# Designing a minibinder for an ArpU family transcriptional regulator

Target, from Limosilactobacillus fermentum: MSGLLFKDIDRHATAWRVIKFLDRPLDHYLAMSGKNRADLKSPILDSQPKGTPSGNANENRMVNIWLAGQVVDCVALAMQHSRKQCQDVLLGQYTVDEMSNNELAEALHLSTTTFTERKQEALNEFADRFEYWITKRGLTGEVPDLHVYR

Starting binder, 94 residues: MEEEEEEEEEEEEEEEEELLEFLEELMDEAVEFLDIIDEDDNDDDNKFILAYDLFDLEMIKVFFRFFPSYFSEEKIERYKKVKDEAEKLLEKLQ

The predicted pose of the binder on its target:
Amino acid sequence: MSGLLFKDIDRHATAWRVIKFLDRPLDHYLAMSGKNRADLKSPILDSQPKGTPSGNANENRMVNIWLAGQVVDCVALAMQHSRKQCQDVLLGQYTVDEMSNNELAEALHLSTTTFTERKQEALNEFADRFEYWITKRGLTGEVPDLHVYR
Amino acid sequence: MEEEEEEEEEEEEEEEEELLEFLEELMDEAVEFLDIIDEDDNDDDNKFILAYDLFDLEMIKVFFRFFPSYFSEEKIERYKKVKDEAEKLLEKLQ
């Protein structure tokens, strides 16, 4: 079921969960996988892995590295596939540049009010796209759901 | 060769320590948020605080998989207690 008939999303609270996820938790996924915020700008091929590795303790560490890398790839895919206006906000604040709200609003030629609305839209689109990629790659449970439901 | 292996082990231990400190901060934050919820306050503000708090708790759960040694019985029981309290409050506000 793809409609809102069963669930209604709190867009304000969802945006704050996304901000929280992209702020500090993402750095830990990056560190665990040996990646950095610059890697989020690189194009990701839309190939789907067949499953997770398994094994003993040394292989468990390799599985964790692989899983963290897959989560990071889903972040990059979610940004890559977002609408241009949303992508500009996500890349401008949550990759290498990490611009402030005022800096990014000025760079995008937006008033403070319009930028605030655009950012909430971008963060909510990120949550939707990210959930799609996490599900498609079989990573459910490797990151909490970013949506808040009313 | 040995120096490279020793540097790699030290970097891994520092990353593990940083993550464990982060998880402890998340748990402390979760407890603090539950302490500031006031039954007489605006339900929407309380729902927002709980949604934020539940996210912290879910992040802790996810990272437990990456660091099984973090699963002392005391830490697991603390997590379960705080999560149960947060979920009960959310149900009450809905």
């Amino acid at each position: 079921m793809s409609g809102l008939l069963f669930k209604d999303i709190d867009r304000h609270a969802t945006a704050w969960r996304v901000i929280k996820f992209l702020d500090r938790p993402l750095d830990h996924y990056l560190a665990m996988s040996g990646k950095n915020r610059a890697d989020l700008k690189s194009p990701i091929l839309d190939s789907q892995p067949k499953g997770t590795p398994s094994g003993n303790a040394n292989e468990n560490r390799m599985v964790n590295i692989w899983l963290a890398g897959q989560v990071v790839d889903c972040v990059a895919l979610a940004m890559q596939h977002s609408r241009k206006q949303c992508q500009d906000v996500l890349l401008g604040q949550y990759t290498v540049d990490e611009m402030s709200n005022n800096e990014l609003a000025e760079a995008l030629h937006l008033s403070t009010t319009t930028f605030t609305e655009r950012k909430q839209e971008a963060l909510n689109e990120f949550a939707d796209r990210f959930e799609y990629w996490i599900t498609k790659r079989g990573l459910t449970g490797e990151v909490p759901d970013l949506h808040v439901y009313r | 060769m040995e120096e490279e292996e020793e540097e790699e082990e030290e970097e891994e231990e520092e990353e593990e320590e940083e993550l464990l400190e982060f998880l402890e901060e998340l748990m402390d934050e979760a407890v603090e948020f539950l302490d500031i919820i006031d039954e007489d306050d605006n339900d929407d503000d309380n729902k927002f605080i709980l949604a934020y708090d539940l996210f912290d708790l879910e992040m802790i759960k996810v990272f437990f998989r990456f660091f099984p040694s973090y699963f002392s019985e005391e830490k697991i029981e603390r997590y379960k207690k705080v999560k149960d309290e947060a979920e009960k409050l959310l149900e009450k506000l809905q």

The site combines helical target residues, including W16, R17, K20, R24, P25, H28, Y29 and M32, with a loop running from G141 to V148. The binder meets it with its first two helices. All structures and binding effects here are a model's predictions, not measurements.

Every substitution is made in the binder, starting from the incumbent, the best design so far.

## Trial 1

Problem: After A51Y and F66Q, does the binder bind more or less avidly?

Solution: Much less avidly, the model predicts. Y51 keeps touching target V148 but loses alanine's backbone hydrogen bond to target R17. Q66 gains a hydrogen bond to the target's E142 backbone but gives up Y29, M32 and N64, plausibly a poor trade for phenylalanine's nonpolar packing. The starting design stays.

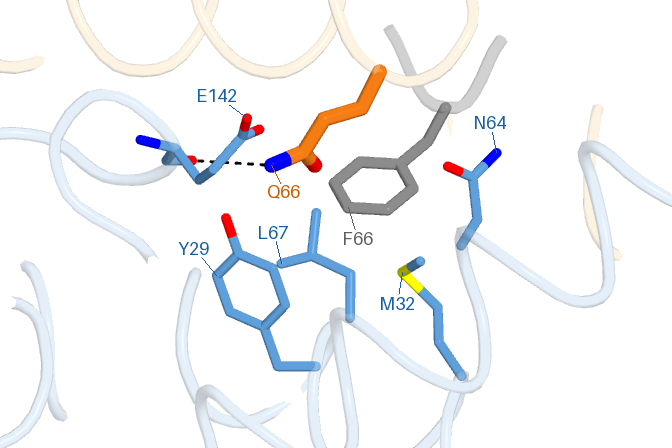
F66Q beside target Y29, M32, N64, L67 and E142, with the old side chain gray, the new orange and target residues blue. Here and below, any dashes link polar atoms that lie close in one sampled model; the description keeps to bonds found in a majority of the models.

## Trial 2

Problem: After E15I and M59K, how well does the binder bind?

Solution: Probably far less well; the model cannot place it reliably. E15 only grazes target A31, whereas M59 nestles against target P25, Y29 and P144. A charge in that largely nonpolar patch is the likelier culprit.

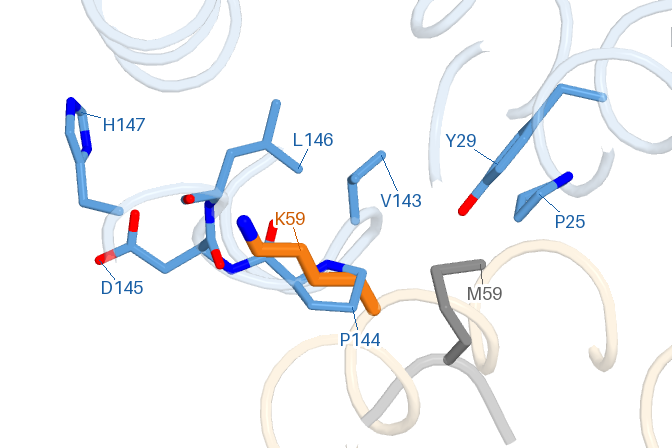
M59K overlaid on the incumbent's pose, near target P25, Y29 and P144.

## Trial 3

Problem: Can I order F22I, F55K and F66L without worrying about losing binding?

Solution: No, predicted binding drops sharply, leaving no dependable pose. Three interface rings disappear together. F55 lies against target R17, K20, F21, P144 and L146, so lysine there may both sacrifice packing and repel the basic residues, though its share is not isolated.

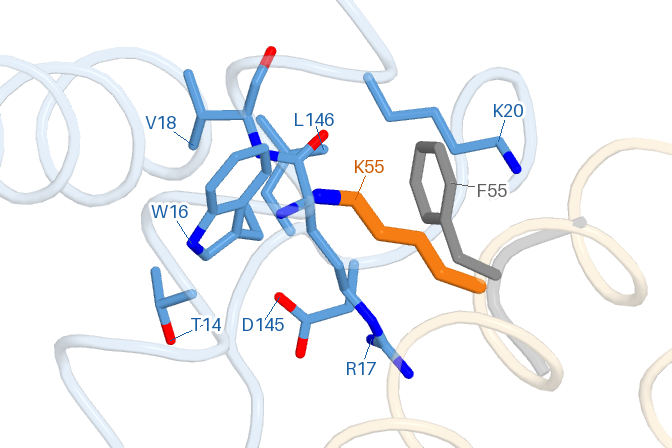
F55K overlaid on the incumbent's pose, near target R17, K20 and L146.

## Trial 4

Problem: Is the L26D, M59L variant worse at binding than the incumbent?

Solution: Yes, it is predicted to be far worse, with its placement uncertain. L26 hardly reaches target K20, but aspartate could destabilize the binder's first helix. Branched leucine might also fit target P25, Y29 and P144 less well than flexible methionine.

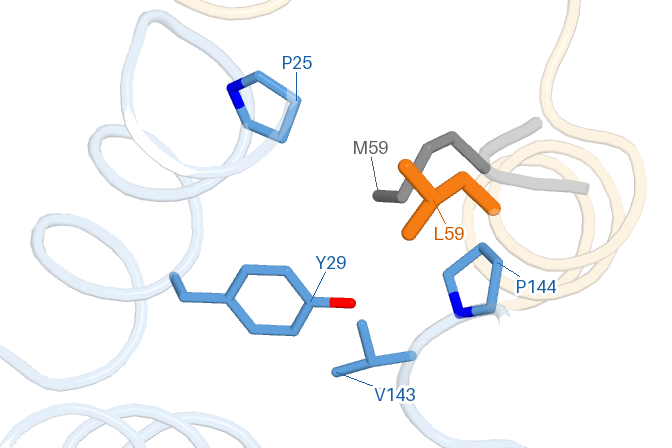
M59L overlaid on the incumbent's pose, near target P25, Y29 and P144.

## Trial 5

Problem: After E12Q, V62D and F66P, does the binder bind more or less avidly?

Solution: Far less avidly, the prediction suggests, and no convincing complex forms. Q12 cannot keep the salt bridge to target R61. D62 puts negative charge where valine meets target E142, V143 and P144, and proline may distort the second helix. Any could contribute.

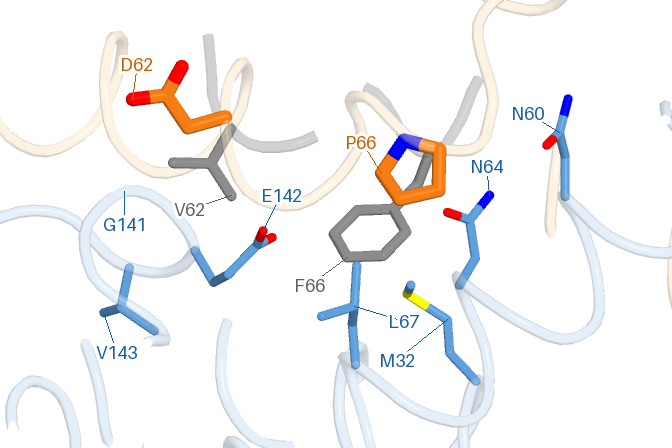
F66P and V62D overlaid on the incumbent's pose, near target M32, N64, E142 and V143.

## Trial 6

Problem: After Y52Q and F66L, how well does the binder bind?

Solution: Better than before, by prediction. Y52 rests against target W16 and K20; Q52 keeps W16 and hydrogen-bonds to the target backbone at A13 and R17. L66 touches less than phenylalanine, but gains a hydrogen bond from its backbone to target N64. These bonds may outweigh the losses, including binder E29's salt bridge to target K20. Both substitutions enter the incumbent.

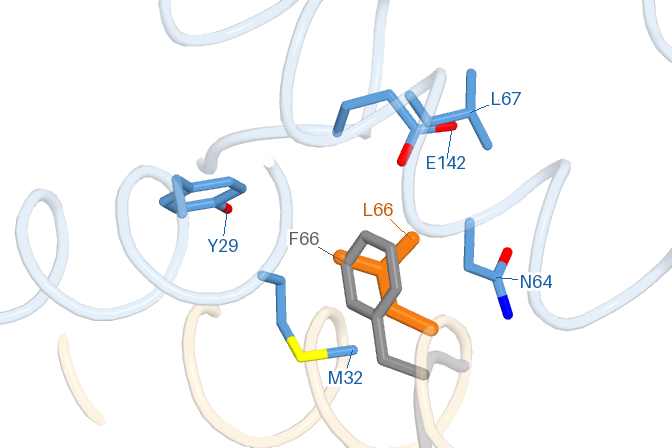
F66L beside target Y29, M32, N64 and L67.

## Trial 7

Problem: Can I order E15Q and K83Y without worrying about losing binding?

Solution: Yes, binding is expected to hold steady. Q15 settles against target A31, which glutamate only brushes, while position 83 in the third helix makes no lasting target contact either way. The incumbent stays.

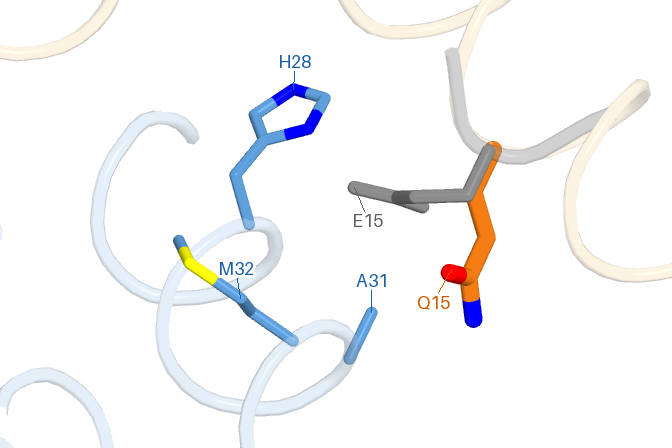
E15Q beside target H28, A31 and M32.

## Trial 8

Problem: Is the F22M, V62K variant worse at binding than the incumbent?

Solution: Yes, far worse in the model, which finds no trustworthy arrangement. M22 removes the flat ring lying against target R24, P25 and H28. K62 might pair with target E142, but may be too long and polar for valine's place beside target P144.

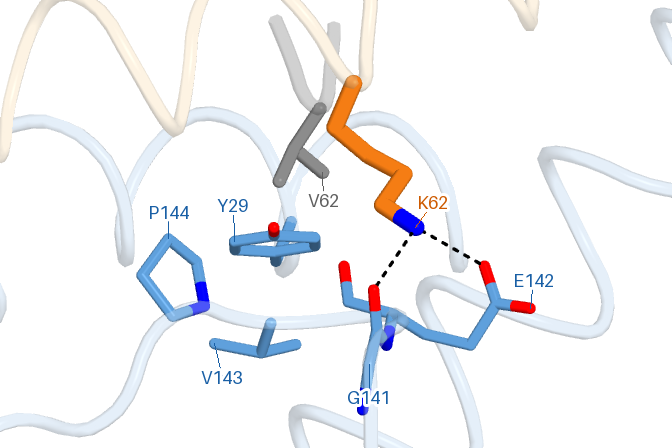
V62K overlaid on the incumbent's pose, near target E142, V143 and P144.

## Trial 9

Problem: After F22Y, A51D and D56S, does the binder bind more or less avidly?

Solution: Apparently neither; predicted binding is about unchanged. Y22 preserves the ring's contacts. D51 gains a salt bridge to target R17, while S56 trades one with target K20 for a hydrogen bond. Binder Q52 loses its bonds to the target backbone. Gains and losses may cancel, and the incumbent stays.

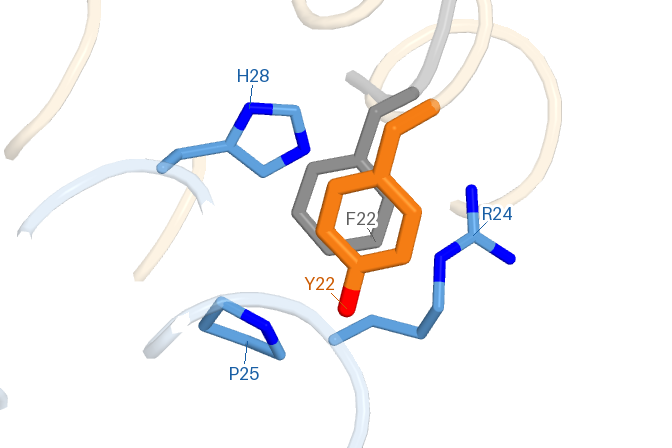
F22Y beside target R24, P25 and H28.

## Trial 10

Problem: After F22W and A51V, how well does the binder bind?

Solution: About as well as before, the model suggests. W22 still covers target R24, P25 and H28, so that surface seems to accept various aromatic rings. V51 keeps alanine's contacts with target R17 and V148. Neither is carried forward.

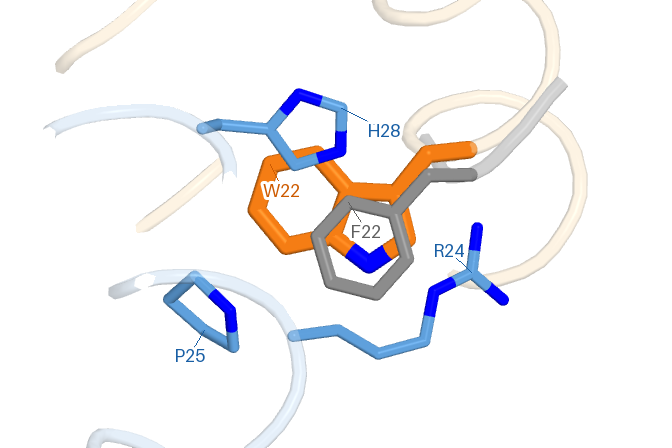
F22W beside target R24, P25 and H28.

## Trial 11

Problem: Can I order E12Q, L54F and L66Q without worrying about losing binding?

Solution: No, binding is predicted to drop. Q12 touches target R61 but loses the salt bridge. Position 54 only skims target R17, before and after. Q66 keeps the backbone bond to target N64 while its packing shifts to target L67. Lost charge pairing or a more polar position 66 could explain the decline.

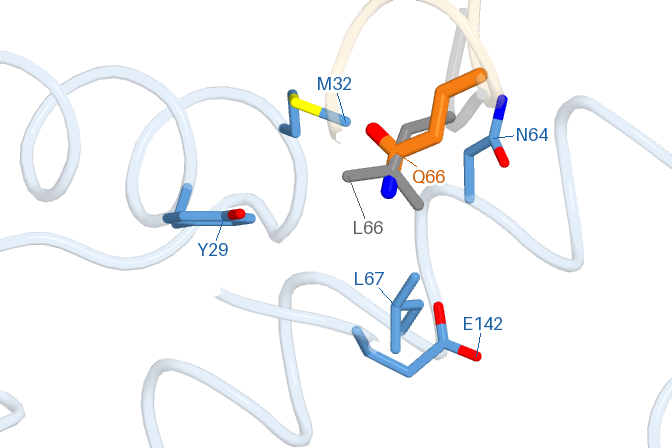
L66Q beside target Y29, M32, N64 and L67.

## Trial 12

Problem: Is the E25D, M59Q, F67Q variant worse at binding than the incumbent?

Solution: No, it is predicted to be better. D25 retains the salt bridge to target R24, and Q67, in a binder loop, still touches target M32. Q59 keeps methionine's contacts with target P25, Y29 and P144 and adds a hydrogen bond to Y29, a plausible but unisolated source of the gain. Binder V62 also reaches target Y29 and V143. All three substitutions join the incumbent.

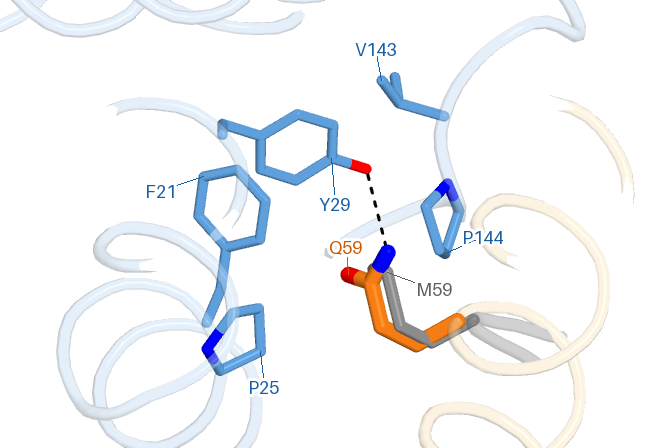
M59Q beside target P25, Y29 and P144.

## Trial 13

Problem: After E15F, F48G and F55L, does the binder bind more or less avidly?

Solution: Much less avidly, by prediction, with no reliable pose. E15 has no stable target contact to lose. Glycine, however, removes the ring against target H12, A13 and W16 and may loosen the helix, while L55 probably underfills the space between the target's helix and loop.

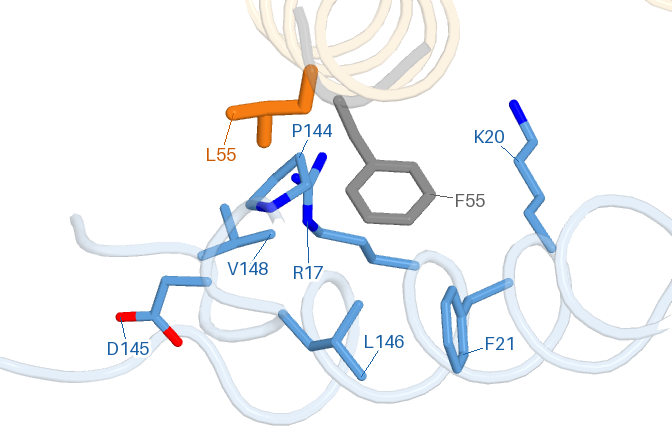
F55L overlaid on the incumbent's pose, near target R17, K20, F21, P144 and L146.

## Trial 14

Problem: After E58W, R65Q and L66M, how well does the binder bind?

Solution: Probably far less well; the modelled placement becomes doubtful. Bulky W58 may crowd target P144, and Q65 may not reach the target's G141 backbone, which arginine hydrogen-bonds to. In this incumbent L66 contacts target Y29, M32, N64 and L67, a fit methionine could disturb. The contacts do not single out a cause.

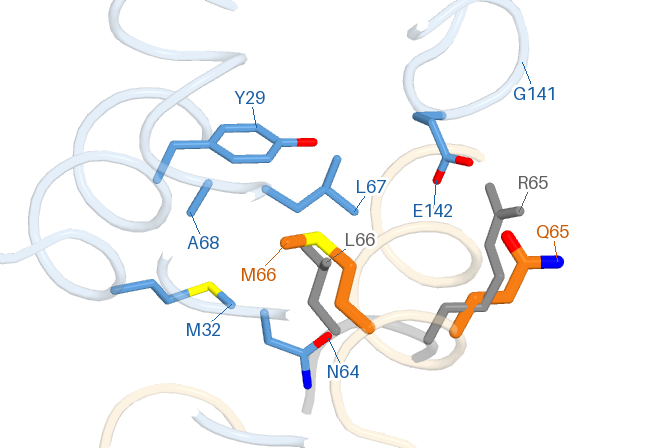
L66M and R65Q overlaid on the incumbent's pose, near target Y29, M32, N64 and G141.

## Trial 15

Problem: Can I order E2P and D43N without worrying about losing binding?

Solution: Yes, predicted binding stays about level. Neither position holds a target contact before or after, and proline is usually tolerated at a helix's start. The incumbent stays.

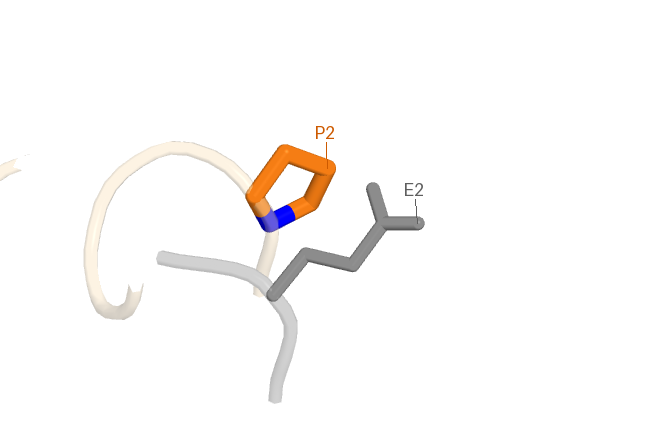
E2P, with no target residue close enough to draw.

## Trial 16

Problem: Is the F55L, Q59M variant worse at binding than the incumbent?

Solution: Yes, the model makes it far worse and cannot settle on a pose. M59 forfeits the hydrogen bond to target Y29, but earlier incumbents dock with methionine there. Suspicion therefore falls mainly on losing F55's broad contact with target R17, K20, F21, P144 and L146.

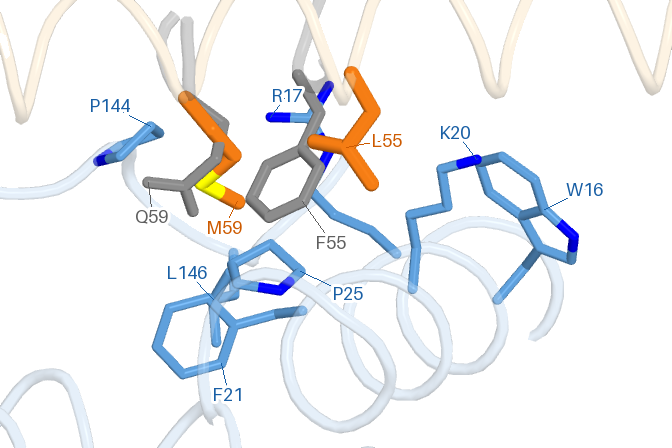
F55L and Q59M overlaid on the incumbent's pose, near target R17, K20, F21, P25 and P144.

## What this target wants

The best design comes from trial 12 and carries E25D, Y52Q, M59Q, F66L and F67Q. Its interface is confidently modelled, and its predicted binding is far better than the start's.

Final binder: MEEEEEEEEEEEEEEEEELLEFLEDLMDEAVEFLDIIDEDDNDDDNKFILAQDLFDLEQIKVFFRLQPSYFSEEKIERYKKVKDEAEKLLEKLQ

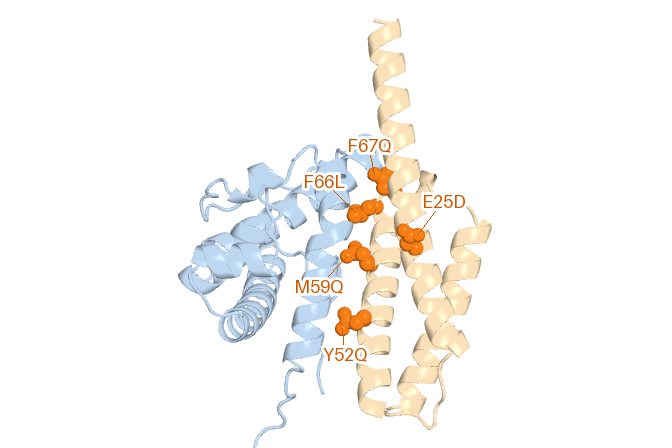
The final complex, with the target pale blue, the binder pale orange and side chains that differ from the start as orange spheres.

The predictions favor aromatic anchors, although every substitution was tested in combination. Keep binder F55 between the target's helix and loop, F48 against target W16, and phenylalanine, tyrosine or tryptophan at 22 against target R24, P25 and H28. Binder F63, never varied, covers target P25, H28, Y29 and M32.

Around these, the model favors glutamines that both pack and hydrogen-bond: Q52 to the target's A13 and R17 backbone, and Q59 to target Y29. It also favors valine at 62, leucine at 66 and a small residue at 51. Binder D25 and D56 complement target R24 and K20, though serine at 56 can be accommodated, and binder R65 holds the target's G141 backbone.

Avoid nonaromatic replacements at 22, 48 and 55, charges at 59 or 62, and glutamine or proline at 66, all of which appear only in variants predicted to bind less well.